The problem at this site was one of mixed chemistry. The target offered a helix lined with acids (E14, E18, E21), with K15 and N22 among them and a small greasy patch at L25 and A26. Beside it ran strand residues R32, A33, L34 and D36, with E39 in a loop. A binder had to satisfy the charges and still find enough greasy surface to hold.

The target was a heavy-metal-associated domain-containing protein from Cytobacillus, and the binder was a nanobody. All structures and binding effects were computed with a model; none was measured. Numbering runs sequentially along each chain as shown, not by an antibody scheme.

Target: MSETTLHIKGMTCEKCVEAIENSLLAINGVERALVDLNEETAVVQYDQNQVKEQQLKDAVQNTGYQLGQ

Starting nanobody: QVQLVESGGGLVQAGGTLKLSCAASGSIEDFHRMAWYRQAPGKQRELVASIFRLGTTLYADSVKGRFTISKDNAENTLYLRMNSLKPEDTAVYYCKAVDQYDRRLYDYWGQGTQVTVSS

The two are predicted to dock like this:
Amino acid sequence: MSETTLHIKGMTCEKCVEAIENSLLAINGVERALVDLNEETAVVQYDQNQVKEQQLKDAVQNTGYQLGQ
Amino acid sequence: QVQLVESGGGLVQAGGTLKLSCAASGSIEDFHRMAWYRQAPGKQRELVASIFRLGTTLYADSVKGRFTISKDNAENTLYLRMNSLKPEDTAVYYCKAVDQYDRRLYDYWGQGTQVTVSS
Repeated sequence: MSETTLHIKGMTCEKCVEAIENSLLAINGVERALVDLNEETAVVQYDQNQVKEQQLKDAVQNTGYQLGQ
Repeated sequence: QVQLVESGGGLVQAGGTLKLSCAASGSIEDFHRMAWYRQAPGKQRELVASIFRLGTTLYADSVKGRFTISKDNAENTLYLRMNSLKPEDTAVYYCKAVDQYDRRLYDYWGQGTQVTVSS
């Protein structure tokens, strides 16, 4: 199991949080996804043998949000 | 501590319908997410469907269009309606609740209910 923190710009609502978590959890091998609206982060726990970090980034961007630093 | 008790499993012929229930010992309204998982003999437990606190849902590709997850906050019960059942849906089905507290997630599991689909 690996863990990564993604920084996500422009989240403004709790339903948006659910959409991002849903997109991450839809990836086979993602075990946990917790988005924090105030911290502008997603903490993701995943199996690095099944999931590459770029897939996580793509999933967030496909929801319409930009990744930050 | 929250207790989850599944019911509604049984033997059904292929093409049939079952409705599973998961009764919680307390309020489910504030859970971060609830879900159904299943485990067939010799296989790993797999996600079947999830529902988030505000209603966002996720389905495994193998059940999409056939199964419907829902919850009733007033009854503190999670449901899974299973239509067009296939022998490959045979498994023990587990209810899961995910609570969020202090920026951490906590998992609670039921003990499972058996679903058997005969051809």

In the starting model, CDR1 and CDR2 covered the helix. H32 hydrogen-bonded to the target's E21, R33 lay against L25, F52 sat among E18, E21, N22 and L25, and R53 paired with E14. CDR3 worked the strands: L105 covered R32 and L34, R103 paired with D36 and E39, and D107 with R32.

The first mutant was L54A+Q100I, with swaps in CDR2 and CDR3. It was predicted to leave the binder far less sticky toward the target, so the parent stayed. L54 had rested on the target's E14, K15 and E18, with a backbone hydrogen bond to E18, while Q100 only brushed L34. The mutant's pose was too uncertain to read new contacts. Alanine's smaller side chain probably left the helix less well covered, though Q100I was not tested apart.

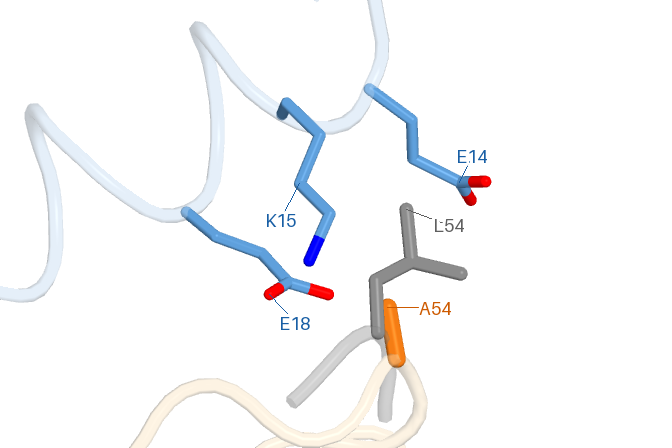
L54A in close-up, old side chain gray and new one orange, near the target's E14, K15 and E18 in blue. Only one of the repeated predictions is pictured each time, with dashes for its possible hydrogen bonds; the description keeps to bonds found in a majority of the models.

Next came F52Y+T57A, both in CDR2. The predicted affinity flag was down, and far down; the parent was kept. F52 had nestled among the target's E18, E21, N22 and L25, and T57 had only grazed N22. No reliable placement emerged for either new residue. Tyrosine's added polar hydroxyl may have suited that packed spot poorly, but the pair could not be separated.

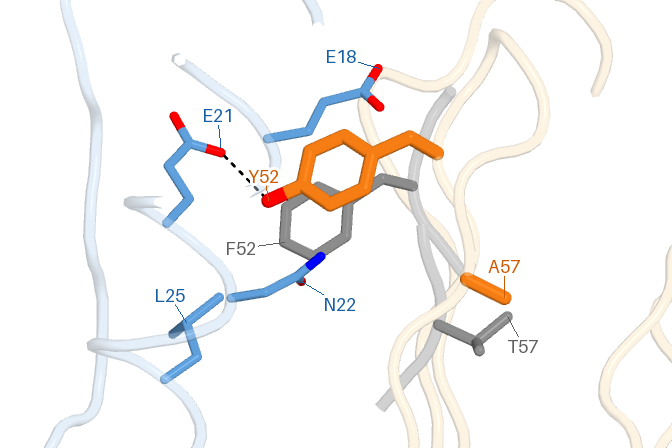
F52Y and T57A in close-up, with the target's E18, E21, N22 and L25.

Q100M+D107W changed two CDR3 positions. Judged against the parent, its predicted binding was far worse, and it was dropped. D107 had formed a salt bridge with the target's R32, and Q100 had skimmed L34. The new contacts could not be read with confidence. Tryptophan carries no negative charge to answer R32, which is a likely part of the loss.

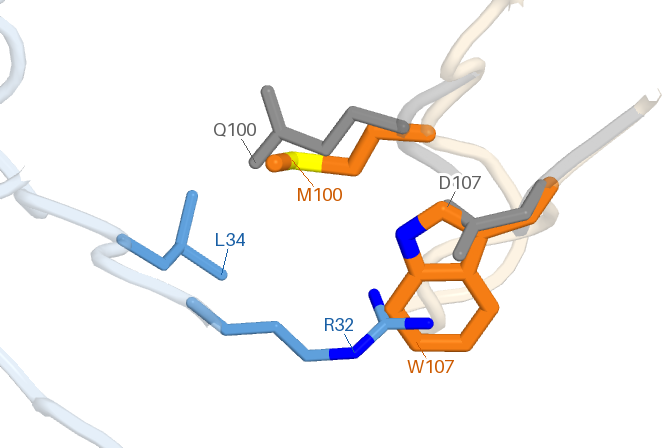
Q100M and D107W, modelled and laid onto the parent's pose, near the target's R32 and L34.

Q100L+Y101I also fell in CDR3. Its predicted binding outlook was positive, better than the parent's, and it became the new parent. L100 now packed against the target's L34, which Q100 had only skimmed; position 101 had no steady target contact before or after. A greasy side chain facing a greasy one probably helped, though Y101I may have contributed.

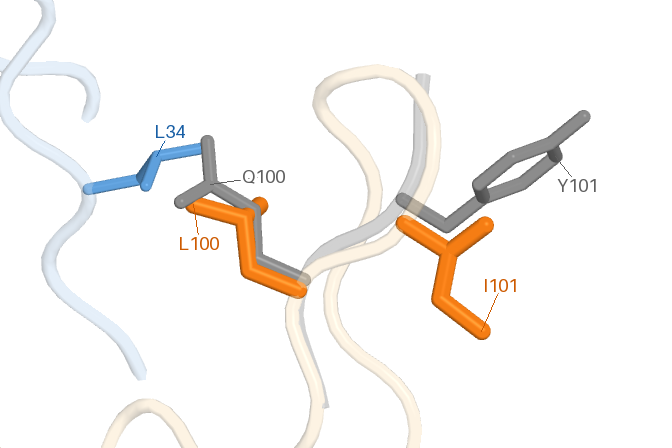
Q100L and Y101I in close-up, with the target's L34.

F31L+G55D paired a CDR1 swap with a CDR2 swap. Scoring suggested better predicted binding, and this mutant became the parent. Yet position 31 touched nothing steadily in either version, and D55 grazed the target's K15 and E18 just as G55 had. The contacts did not explain the gain.

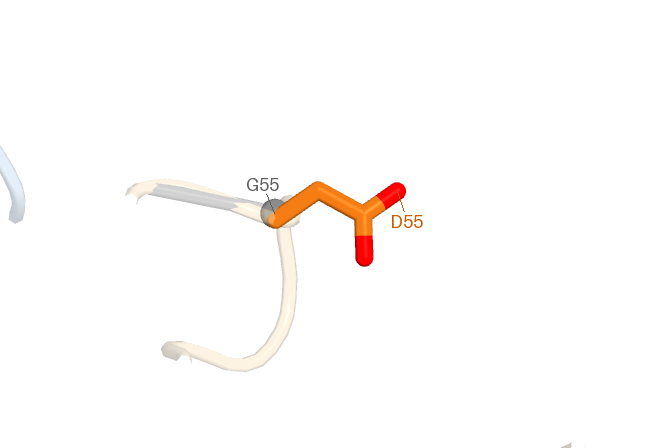
G55D in close-up, with no target residue near enough to be drawn.

L54S+L105M changed one greasy residue in CDR2 and another in CDR3. The model expected a far less sticky binder, and the parent stayed. L54 had covered the target's E14, K15 and E18, with backbone hydrogen bonds to K15 and E18; L105 had covered R32 and L34, with a backbone hydrogen bond to R32. Neither new residue could be placed reliably. Serine is small and polar, so lost packing at 54 was a plausible cause, but L105M shared the trial.

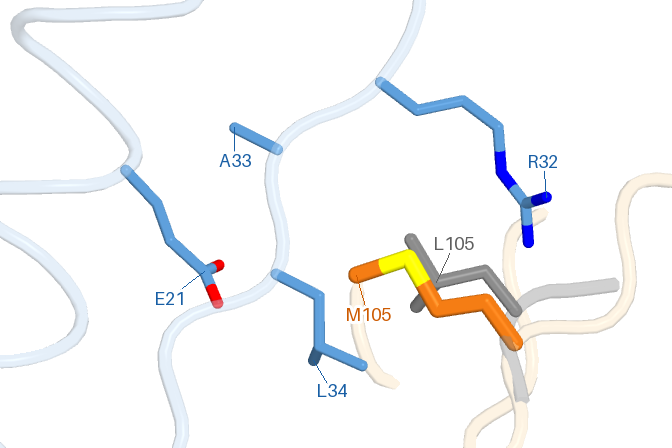
L105M in close-up, with the target's E21, R32, A33 and L34.

F52Y+L54K put two swaps into CDR2. The predicted affinity flag pointed far down, and the parent was retained. F52 had packed on the target's E18, E21 and N22, and L54 on E14, K15 and E18. The new pose was not dependable. Lysine could in principle have met the acids, but it also brought a positive charge near K15; which swap did the harm was unclear.

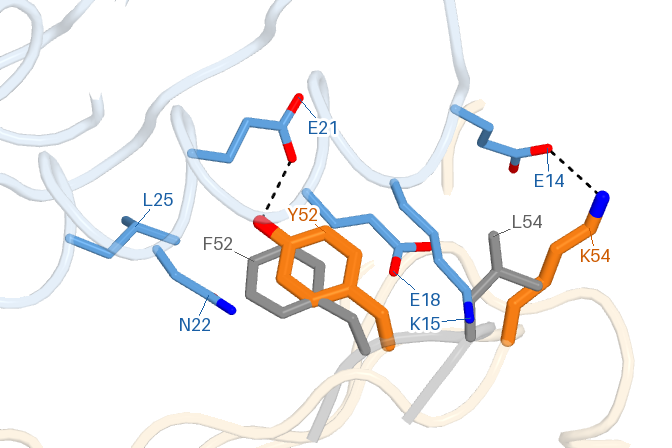
F52Y and L54K in close-up, with the target's E14, K15, E18, E21, N22 and L25.

L58V+Y106E combined a CDR2 swap with one in CDR3. Against the parent, its predicted binding was judged far worse, and it was not carried forward. L58 had lain on the target's L25 and A26, whereas V58 reached only N22. Y106 had lightly touched R32, and E106 made no steady contact. Backbone hydrogen bonds from R53 to E18 and from T57 to N22 also vanished. Valine's shorter side chain probably gave up the greasy patch.

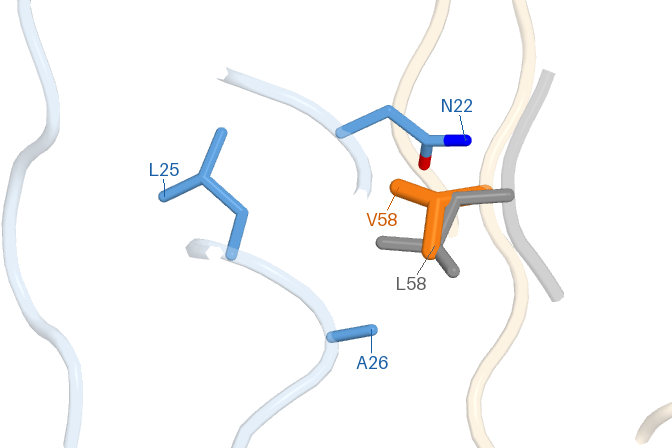
L58V in close-up, with the target's N22, L25 and A26.

L58F+L105F placed an aromatic ring in CDR2 and another in CDR3. The predicted binding outlook was positive, better than before, and this became the parent. F58 kept its packing on the target's A26 but not on L25. F105 covered R32, A33 and L34, though the backbone hydrogen bond to R32 was gone. R103 now also packed on L34, while K96 sat close to R32 with a like charge. Wider cover over the strand probably outweighed those costs, but the two rings were not tested separately.

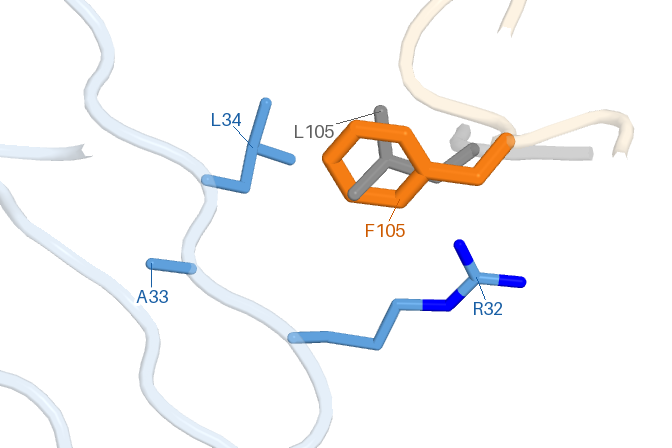
L105F in close-up, with the target's R32, A33 and L34.

R53N+R103E removed one arginine from CDR2 and another from CDR3. Scoring suggested far poorer predicted binding, and the parent stood. R53 had paired with the target's E14 and made a backbone hydrogen bond to E18; R103 had paired with D36 and packed on L34. The mutant's own contacts were too uncertain to describe. Asparagine has no charge to offer E14, and glutamate would repel D36, so either swap could have hurt.

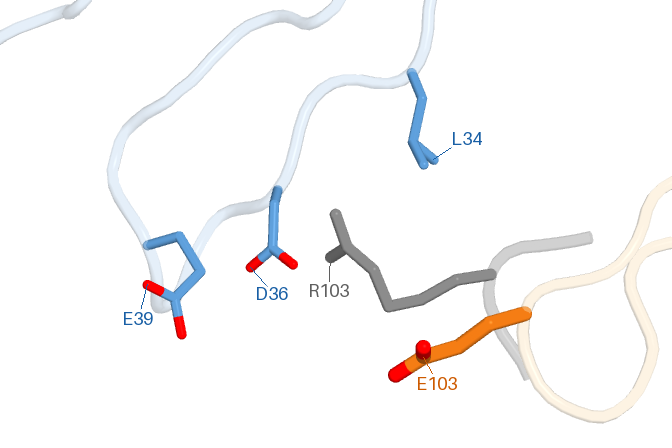
R103E, modelled and laid onto the parent's pose, near the target's L34, D36 and E39.

T56V+F58Y stayed within CDR2. The binder was predicted to be less sticky toward the target, a plain loss rather than a large one, and the parent was kept. T56 had given both backbone and side-chain hydrogen bonds to the target's E18. V56 still packed on K15, E18 and N22 but made neither bond, and Y58 held on to A26. L54 also lost its backbone hydrogen bond to K15. Valine's inability to hydrogen-bond through its side chain was the likeliest reason.

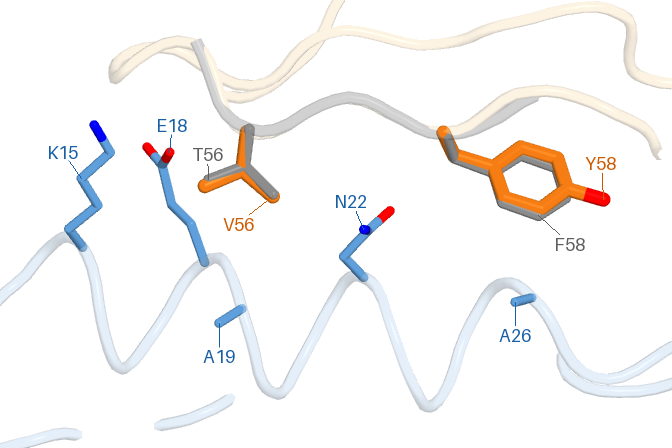
T56V and F58Y in close-up, with the target's K15, E18, A19, N22 and A26.

F58Q+F105V replaced both rings. The predicted affinity flag was far down, and the parent remained. F58 had packed on the target's A26, and F105 on R32, A33 and L34; no trustworthy new pose replaced them. Losing aromatic bulk at both places probably cost packing, without showing which mattered more.

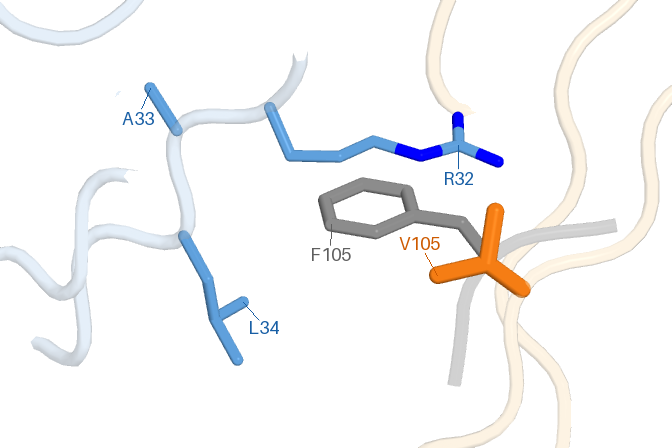
F105V, modelled and laid onto the parent's pose, near the target's R32, A33 and L34.

T56P+T57W changed neighbors in CDR2. Predicted binding was judged far worse than the parent's, so the mutant was set aside. T56 had hydrogen-bonded to the target's E18 through backbone and side chain, and T57 to N22 through its backbone. The replacements had no dependable pose. Proline lacks a backbone N–H and a polar side chain, a plausible handicap here, but bulky W57 arrived with it.

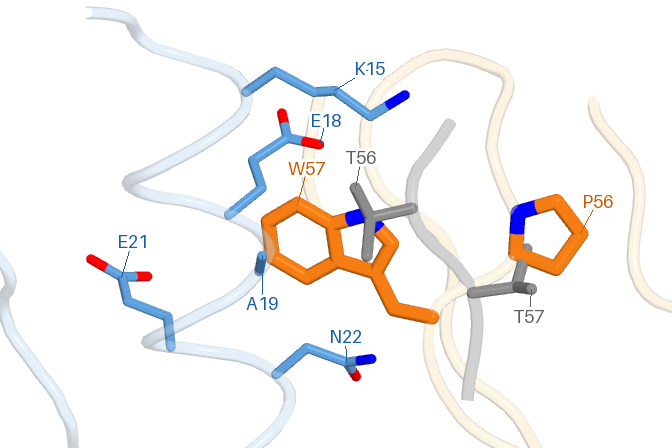
T56P and T57W, modelled and laid onto the parent's pose, near the target's K15, E18, A19, E21 and N22.

L54Q+F58V was another CDR2 pair. Its predicted binding outlook was negative, far below the parent, which stayed. L54 had packed on the target's E14, K15 and E18, and F58 on A26; neither new side chain could be placed firmly. Polar glutamine was probably a poor substitute for greasy leucine, though the smaller V58 may have added to the loss.

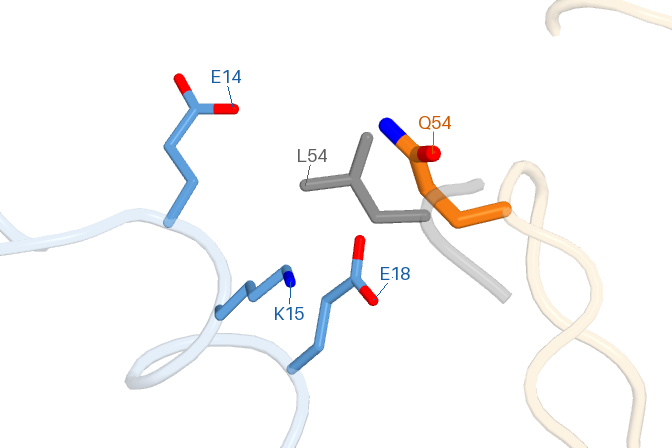
L54Q in close-up, with the target's E14, K15 and E18.

F58I+F105V again replaced both rings, this time with greasy, branched side chains. Scoring suggested far poorer predicted binding, and the parent was kept. The packing of F58 on the target's A26 and of F105 on R32, A33 and L34 had no reliable successor. Since both newcomers were greasy, lost size or aromaticity was the likelier fault.

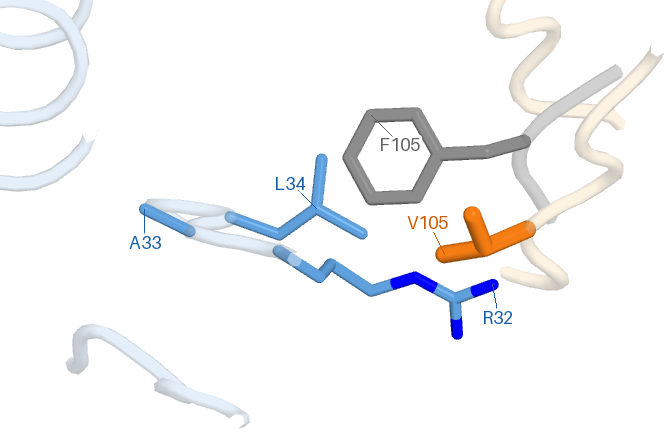
F105V in close-up, with the target's R32, A33 and L34.

R33I+F58W joined a CDR1 swap to a CDR2 swap. The binder was predicted to be about as sticky toward the target as before, and the parent was not replaced. I33 only grazed the target's L25, where R33 had packed, while W58 kept its hold on A26. L54 lost its backbone hydrogen bond to K15. Another large aromatic ring was apparently tolerated at 58, though the paired swaps could have masked opposing effects.

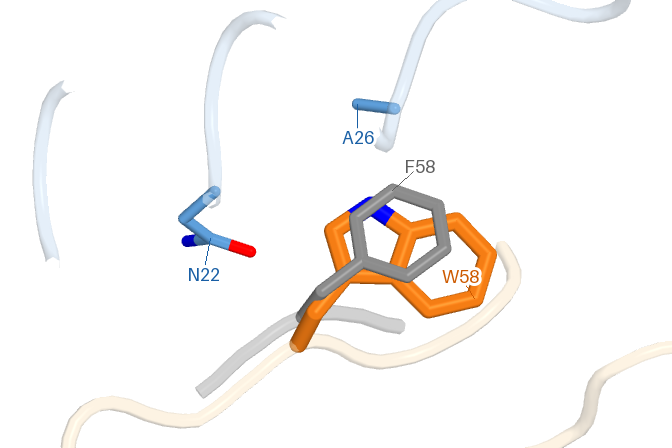
F58W in close-up, with the target's N22 and A26.

S50G+F52W lay in CDR2. The predicted affinity flag was far down, and the parent stayed. On paper W52 did more than F52: it packed on the target's E18, E21, N22 and L25 and hydrogen-bonded to E21. S50's slight touch on N22 disappeared with G50, as did K96's awkward closeness to R32. These contacts did not account for so large a drop.

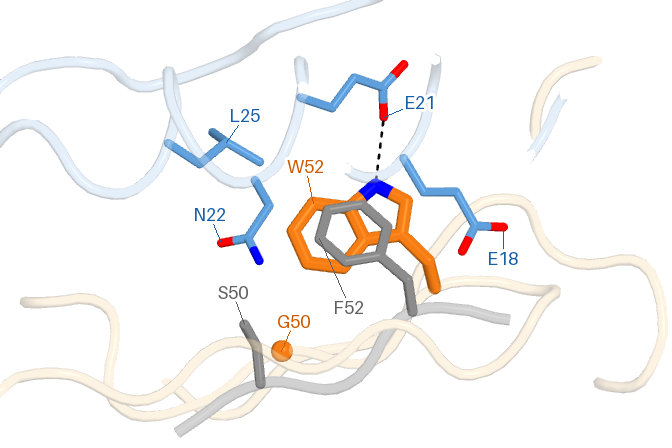
S50G and F52W in close-up, with the target's E18, E21, N22 and L25.

The best design overall was therefore the parent set by L58F+L105F, which also carried Q100L, Y101I, F31L and G55D. It was predicted to bind far better than the starting nanobody.

Final nanobody: QVQLVESGGGLVQAGGTLKLSCAASGSIEDLHRMAWYRQAPGKQRELVASIFRLDTTFYADSVKGRFTISKDNAENTLYLRMNSLKPEDTAVYYCKAVDLIDRRFYDYWGQGTQVTVSS

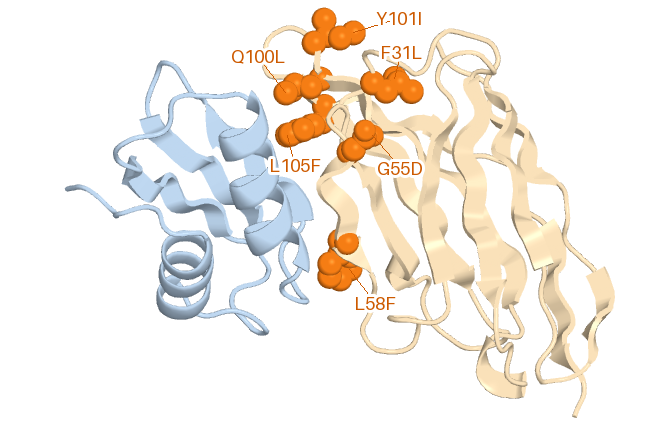
The whole final complex, target pale blue and binder pale orange, with the side chains that differ from the start as orange spheres.

Taken together, the predictions favored a binder that was greasy where the target was greasy and charged where it was charged. Over the strand, they favored leucine at 100 against L34 and phenylalanine at 105 across R32, A33 and L34; valine at 105 went with large losses twice. On the helix, they favored leucine at 54, since alanine, serine, lysine and glutamine all came with large losses, and a large aromatic at 58 near A26. There tryptophan came out level, while tyrosine's weaker result was tangled with T56V. Phenylalanine was the safest choice at 52, as tyrosine and tryptophan both appeared in much poorer mutants, for reasons the contacts left open.

For the charges, the models kept R53 facing E14, R103 facing D36 and D107 facing R32, and threonine at 56 for its hydrogen bonds to E18. The things to avoid were small or polar side chains at 54, shrinking 58 or 105, and removing or reversing those charges. Nearly all of this came from paired swaps, so each position's share remains a predicted tendency, best checked one swap at a time.